The target is DicC, a DNA-binding transcriptional regulator from Enterobacterales, or possibly one domain of it. The site is mostly helical, with some adjoining loops, and mixes aromatic, aliphatic and charged side chains.

Target sequence: MKKTEVLAHFSGTSATGKALGISKSTVSLWGEKVPWQYALLISEITGGSLKFSRADYSERFGFLSSTTTAK

Starting antibody Fv: VH: QVQLVQSGAEVKKPGASVKVSCKGSGYSSFFLILHWVRQAPGQRLEWIGEILRLDGEAKYNQKFKGRVTLTVDISASTAYMELSSLRSEDTAVYYCARIELELLVESSYLIWGQGTLVTVSS VL: DVVMTQSPLSLPVTPGEPASISCRSSQSLLNSNGNNLLNWYLQKPGQSPQLLIYGASNRASGVPDRFSGSGSGTDFTLKISRVEAEDVGVYYCMQNLYGRLTFGQGTKVEIK

Here is the predicted structure of the unmutated complex.
Amino acid sequence: MKKTEVLAHFSGTSATGKALGISKSTVSLWGEKVPWQYALLISEITGGSLKFSRADYSERFGFLSSTTTAK
Amino acid sequence: QVQLVQSGAEVKKPGASVKVSCKGSGYSSFFLILHWVRQAPGQRLEWIGEILRLDGEAKYNQKFKGRVTLTVDISASTAYMELSSLRSEDTAVYYCARIELELLVESSYLIWGQGTLVTVSS
Amino acid sequence: DVVMTQSPLSLPVTPGEPASISCRSSQSLLNSNGNNLLNWYLQKPGQSPQLLIYGASNRASGVPDRFSGSGSGTDFTLKISRVEAEDVGVYYCMQNLYGRLTFGQGTKVEIK
């Protein structure tokens, strides 16, 4: 989930902070990719308008770790 | 906060299957991520797998090699863990545990169900 | 997988004395924003694990201030300034930054 997409959805850093119950400075500290904890919450509160994708967070959720893959 | 209530203790024979349920209760809607963890008597905690509410997709510990299946029934606020081809070494307390997010420090932690004892004996 | 190693594994204590538990991870638990994704749990006899410390150093709600967490990266410490009888049980560190959750072996704290 890209920070730019989140900021566009909520109309800026301050509005994003208010929607999440965090400071605008915390939002400003995000890198280009929103941390996965926030991405999960944002997907939940937007009803899926901003989608969480495991592929964006492969270190934590990827298929290449200890997972069993059906293929 | 969502509280987790697990199904009751089970006694099984080797080769059977067990299905443990984990129901969200209290004020609540469903968890974002649910983990399953087991603890054999006198042993350390062992991660079984996780399932995400958003897509219903699970990730498993390779130790179980397809013997475990995690599922979610969103309408019933209930998750399930099914373990097949049971062995005596599968005797353990099985926990479900949900993620609680702590956004100020980008952390998360587990809130645990009460546990379900599964005993596998001949 | 990230390996979590606790020391000691058994810790007999006298009530009123301090206790210290070490946890080491095989990889840094520091995320890109400077937060350590390391938690401490207490499993009292016959109970589920309960959260004590999250983010290496933050006490969970209702946890007495005699419990403190410290450390960063790969080395972490849980301290009990004055052990009480109710503090007996098994203490676990846990990481959730990488892949599957992994736990330390547990440290059994018991009264001498």

Every structure and outcome here is a computational prediction, and none comes from an assay. Binder residues carry H: for the heavy chain or L: for the light chain, while target residues have no prefix. Numbering is sequential along each chain and follows no antibody scheme. Each design is made from, and compared with, the best so far, called the parent.

Our calculations indicate that H:D55N, in CDR-H2, is neutral toward complex formation. The aspartate forms a salt bridge with R54, whereas the uncharged asparagine has no lasting partner. H:K59 and L:R100 come to rest against F63, which may offset the loss, although H:I33 leaves W36. The parent is kept.

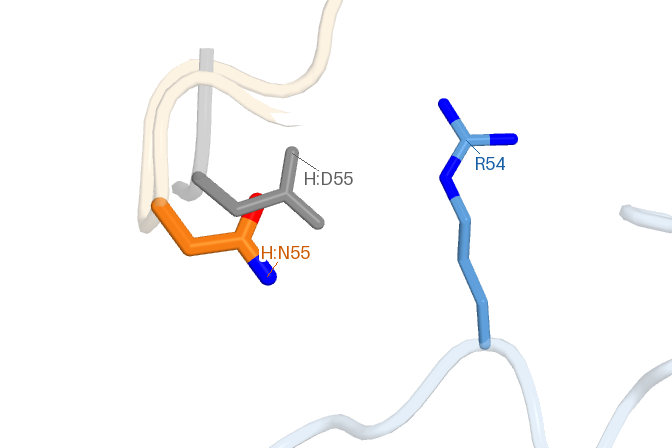
H:D55N beside R54, with the old side chain in gray, the new one in orange and the target in blue. The close-ups each come from a single predicted structure, whose polar contacts are dashed; the description keeps to bonds found in a majority of the models.

In the modelled complex, the H:I33F variant binds about as favorably as the parent. This CDR-H1 isoleucine touches W36, L40 and F61; phenylalanine trades W36 for F52 and R54, and H:E50 switches its salt bridge from R60 to R54. The ring appears to fit by rearranging contacts, with no net gain, so isoleucine stays.

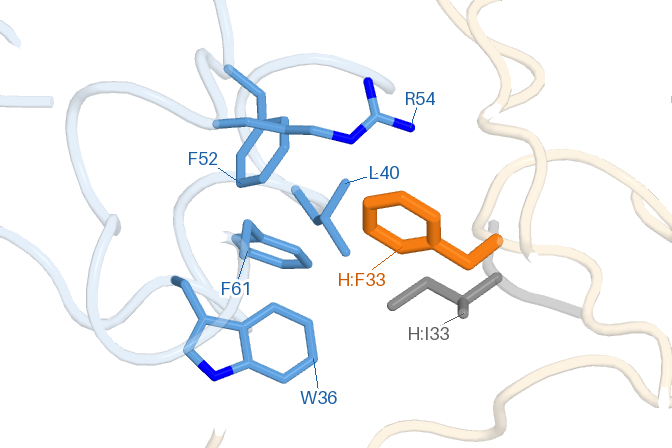
H:I33F with W36, L40, F52, R54 and F61.

H:L52I yields a binder predicted to grip the target about as firmly as the parent does. Both isomers lie against R54 and F61 from this CDR-H2 position, suggesting that the site tolerates different branching in a hydrophobic side chain of this size. Leucine is retained.

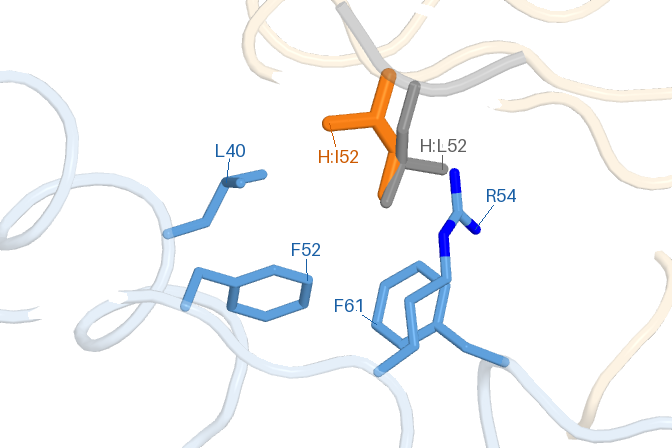
H:L52I with L40, F52, R54 and F61.

Applied to this binder, H:L54V is predicted to benefit binding. The CDR-H2 leucine rests on L40, while the shorter valine meets F52 instead, and H:F30 gains contact with E44. A smaller side chain may let CDR-H1 and CDR-H2 settle better against the target. This design becomes the parent.

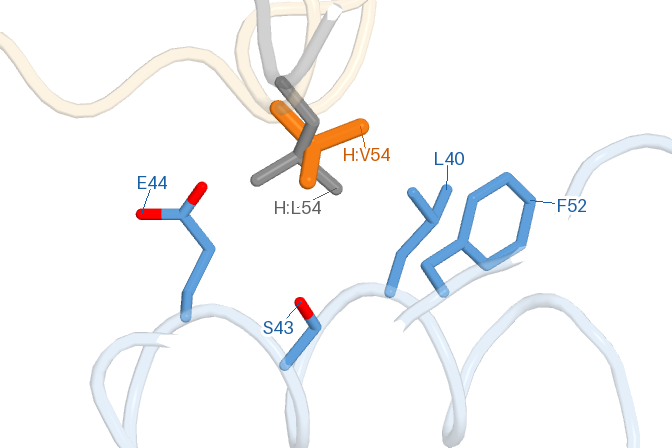
H:L54V with L40, S43, E44 and F52.

H:E50I probably makes a far worse binder, by our predictions. The CDR-H2 glutamate pairs with R60, and with isoleucine there the complex cannot be modelled reliably. Depriving the arginine of its counter-charge is a plausible cause, though there are no dependable new contacts to inspect. The replacement is dropped.

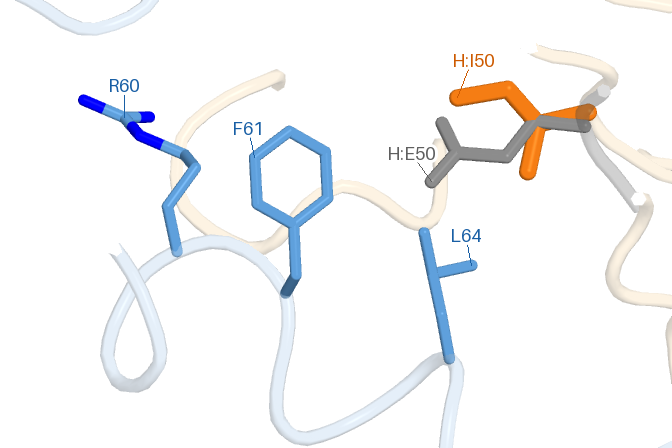
H:E50I with R60, F61 and L64.

The calculations indicate that H:I99K, in CDR-H3, disfavors complex formation. Isoleucine has no persistent target contact; lysine reaches W36 but brings its positive charge near R60. Elsewhere, H:L32 meets L41, H:Y60 meets T68, and H:R53 leans on E44 as H:F30 leaves it. The cost of placing a charge in this spot probably outweighs the added packing, and the parent stands.

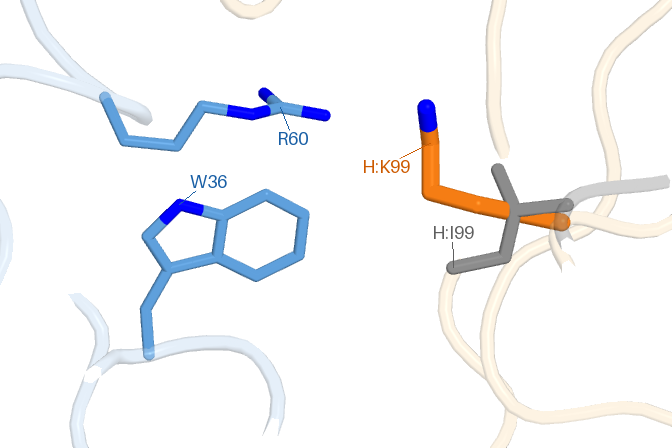
H:I99K with W36 and R60.

Modelled with the target, the H:I99M variant binds about as well as the parent. Methionine makes a steady contact with W36 that isoleucine lacks, and H:R53 again takes over from H:F30 against E44. Lysine shares these changes, which points to its charge as the liability. Reaching W36 brings no evident reward, so isoleucine remains.

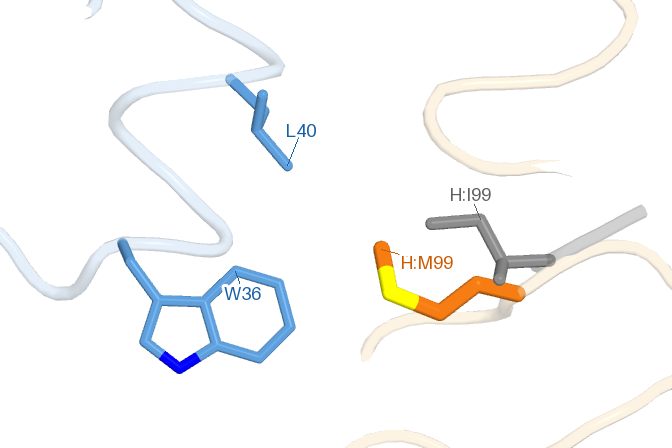
H:I99M with W36 and L40.

L:L37Q gives a binder expected to hold the target more firmly than the parent does. Leucine and glutamine both merely graze the target's Q37 from CDR-L1. The position becomes more polar, but the contacts do not explain the gain. The replacement is carried forward alongside H:L54V.

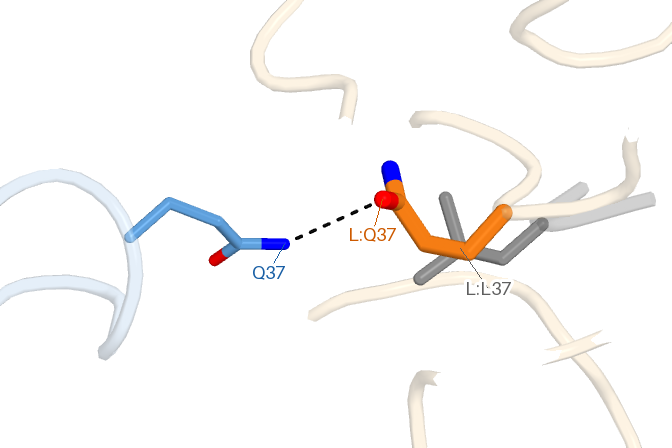
L:L37Q with the target's Q37.

H:R53K is predicted to be neutral for binding. Lysine preserves the salt bridge that this CDR-H2 arginine makes with E44, so either positive group seems to serve. The parent keeps its arginine.

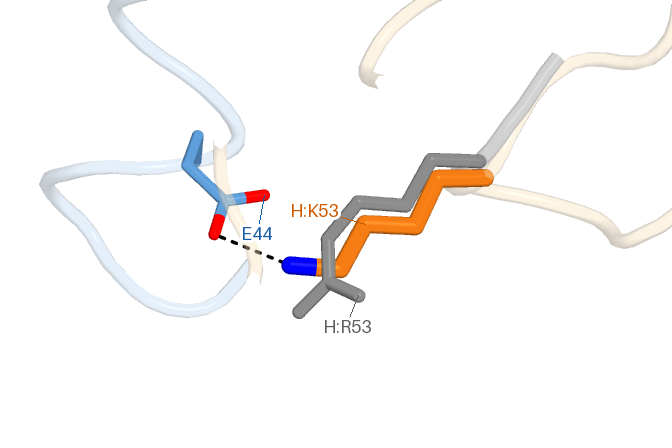
H:R53K with E44.

L:N33Y is probably a better binder, according to the predictions. The CDR-L1 asparagine only brushes L29, W30 and P35, whereas tyrosine packs against them and hydrogen-bonds to the backbone of G31. H:R53 also adds packing against E44. The ring likely covers a nonpolar patch that asparagine leaves largely unused, with the hydrogen bond helping to hold it there. This design is the new parent.

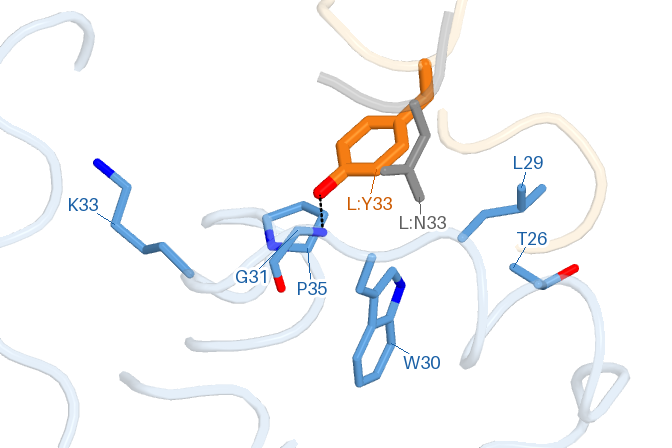
L:N33Y with T26, L29, W30, G31, K33 and P35.

By our calculations, H:I99E disfavors complex formation. Isoleucine only skims W36 in this parent, while glutamate forms a salt bridge with R60. H:V54 gains L40, H:L103 gains Q37 and H:L101 exchanges L41 for W36, but H:E50 and H:K59 both lose F63. Since either charge fares worse than methionine, stripping water from a charged group here may cost more than even a salt bridge repays. The parent is unchanged.

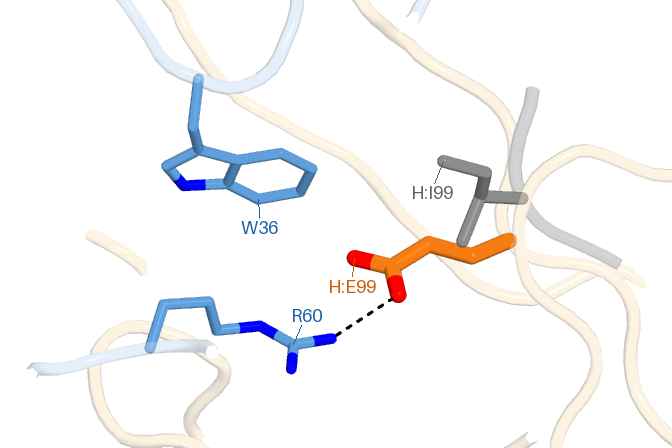
H:I99E with W36 and R60.

The H:I33W variant is computed to bind far less favorably than the parent. Isoleucine nestles against W36, L40 and F61, but with tryptophan no trustworthy binding arrangement emerges. A space that accepts phenylalanine is probably too tight for the larger indole. The design is set aside.

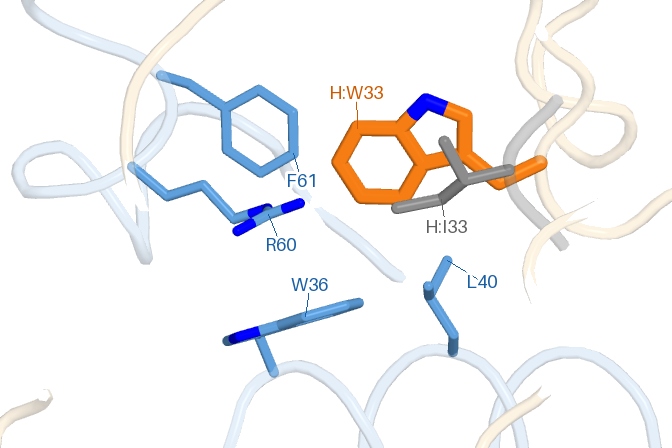
H:I33W with W36, L40, R60 and F61.

H:E57W yields a binder with a far weaker predicted grip than the parent's. The CDR-H2 glutamate is linked to R54 by a backbone hydrogen bond; tryptophan instead lies against R54, F61 and T67. The binder shifts on the target, H:W47 and H:E50 come away from F63, and H:R53 loses its packing against E44. The bulky ring seems to win its contacts at the expense of the wider interface, so glutamate stays.

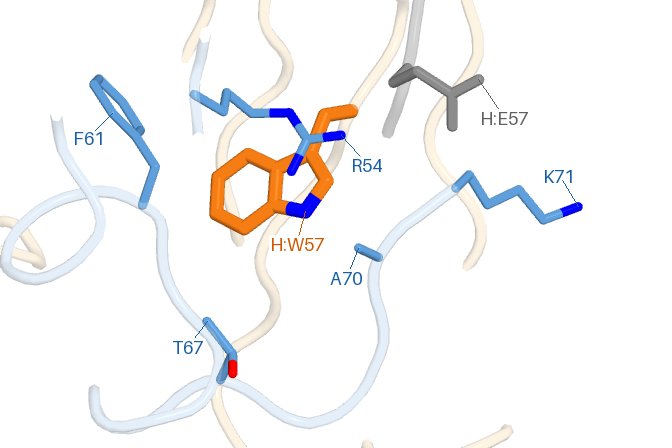
H:E57W with R54, F61, T67, A70 and K71.

Applied to the parent, H:L101I is predicted to be detrimental to binding. This CDR-H3 leucine spans Q37 and L41, but isoleucine keeps only Q37, and H:R53 again loses packing against E44. Branching closer to the backbone probably leaves the side chain the wrong shape to reach L41, even though the same swap is tolerated at H:L52. Leucine is kept.

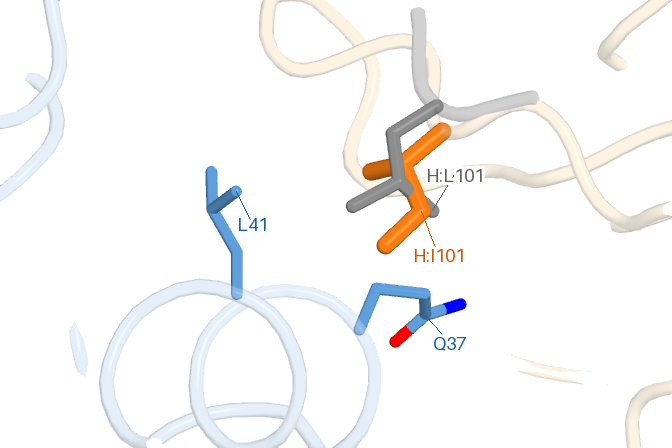
H:L101I with Q37 and L41.

H:L52R is, on prediction, probably a far worse binder. In this parent the leucine sits against F52, R54 and F61, and the arginine variant cannot be placed on the target with confidence. A longer, positive side chain would plausibly crowd the aromatic rings and repel R54. The replacement is not adopted.

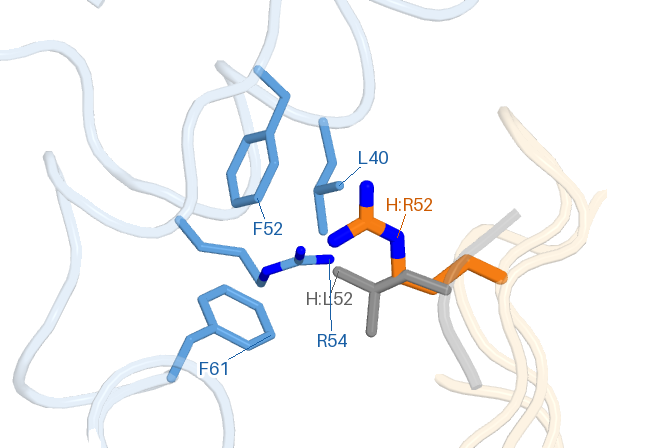
H:L52R with L40, F52, R54 and F61.

The best design overall is H:L54V/L:L37Q/L:N33Y. It is predicted to bind far better than the starting Fv, with moderate confidence in the modelled interface.

Final sequence: VH: QVQLVQSGAEVKKPGASVKVSCKGSGYSSFFLILHWVRQAPGQRLEWIGEILRVDGEAKYNQKFKGRVTLTVDISASTAYMELSSLRSEDTAVYYCARIELELLVESSYLIWGQGTLVTVSS VL: DVVMTQSPLSLPVTPGEPASISCRSSQSLLNSYGNNQLNWYLQKPGQSPQLLIYGASNRASGVPDRFSGSGSGTDFTLKISRVEAEDVGVYYCMQNLYGRLTFGQGTKVEIK

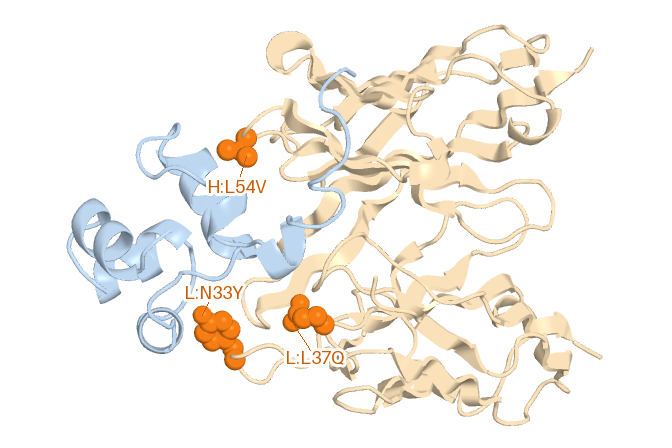
The whole final complex, with the target in pale blue, the binder in pale orange and the side chains of H:L54V/L:L37Q/L:N33Y as orange spheres.

Against DicC, the predictions favor well-fitted hydrophobic side chains over the surface formed by W36, L40, L41, F52 and F61. That means isoleucine or phenylalanine at H:33, leucine or isoleucine at H:52, valine over leucine at H:54, and leucine over isoleucine at H:101. In the light chain, they favor tyrosine at L:33, covering L29, W30 and P35 and bonding to G31, and glutamine at L:37, for reasons the contacts leave open.

Among the charged positions, the predictions favor keeping glutamate at H:50 opposite R60. Either arginine or lysine at H:53 suits E44, and the salt bridge from H:D55 to R54 appears dispensable. The changes to avoid are tryptophan at H:33 or H:57, arginine at H:52, isoleucine in place of H:E50, and a charge of either sign at H:99, where an uncharged, nonpolar side chain is preferred.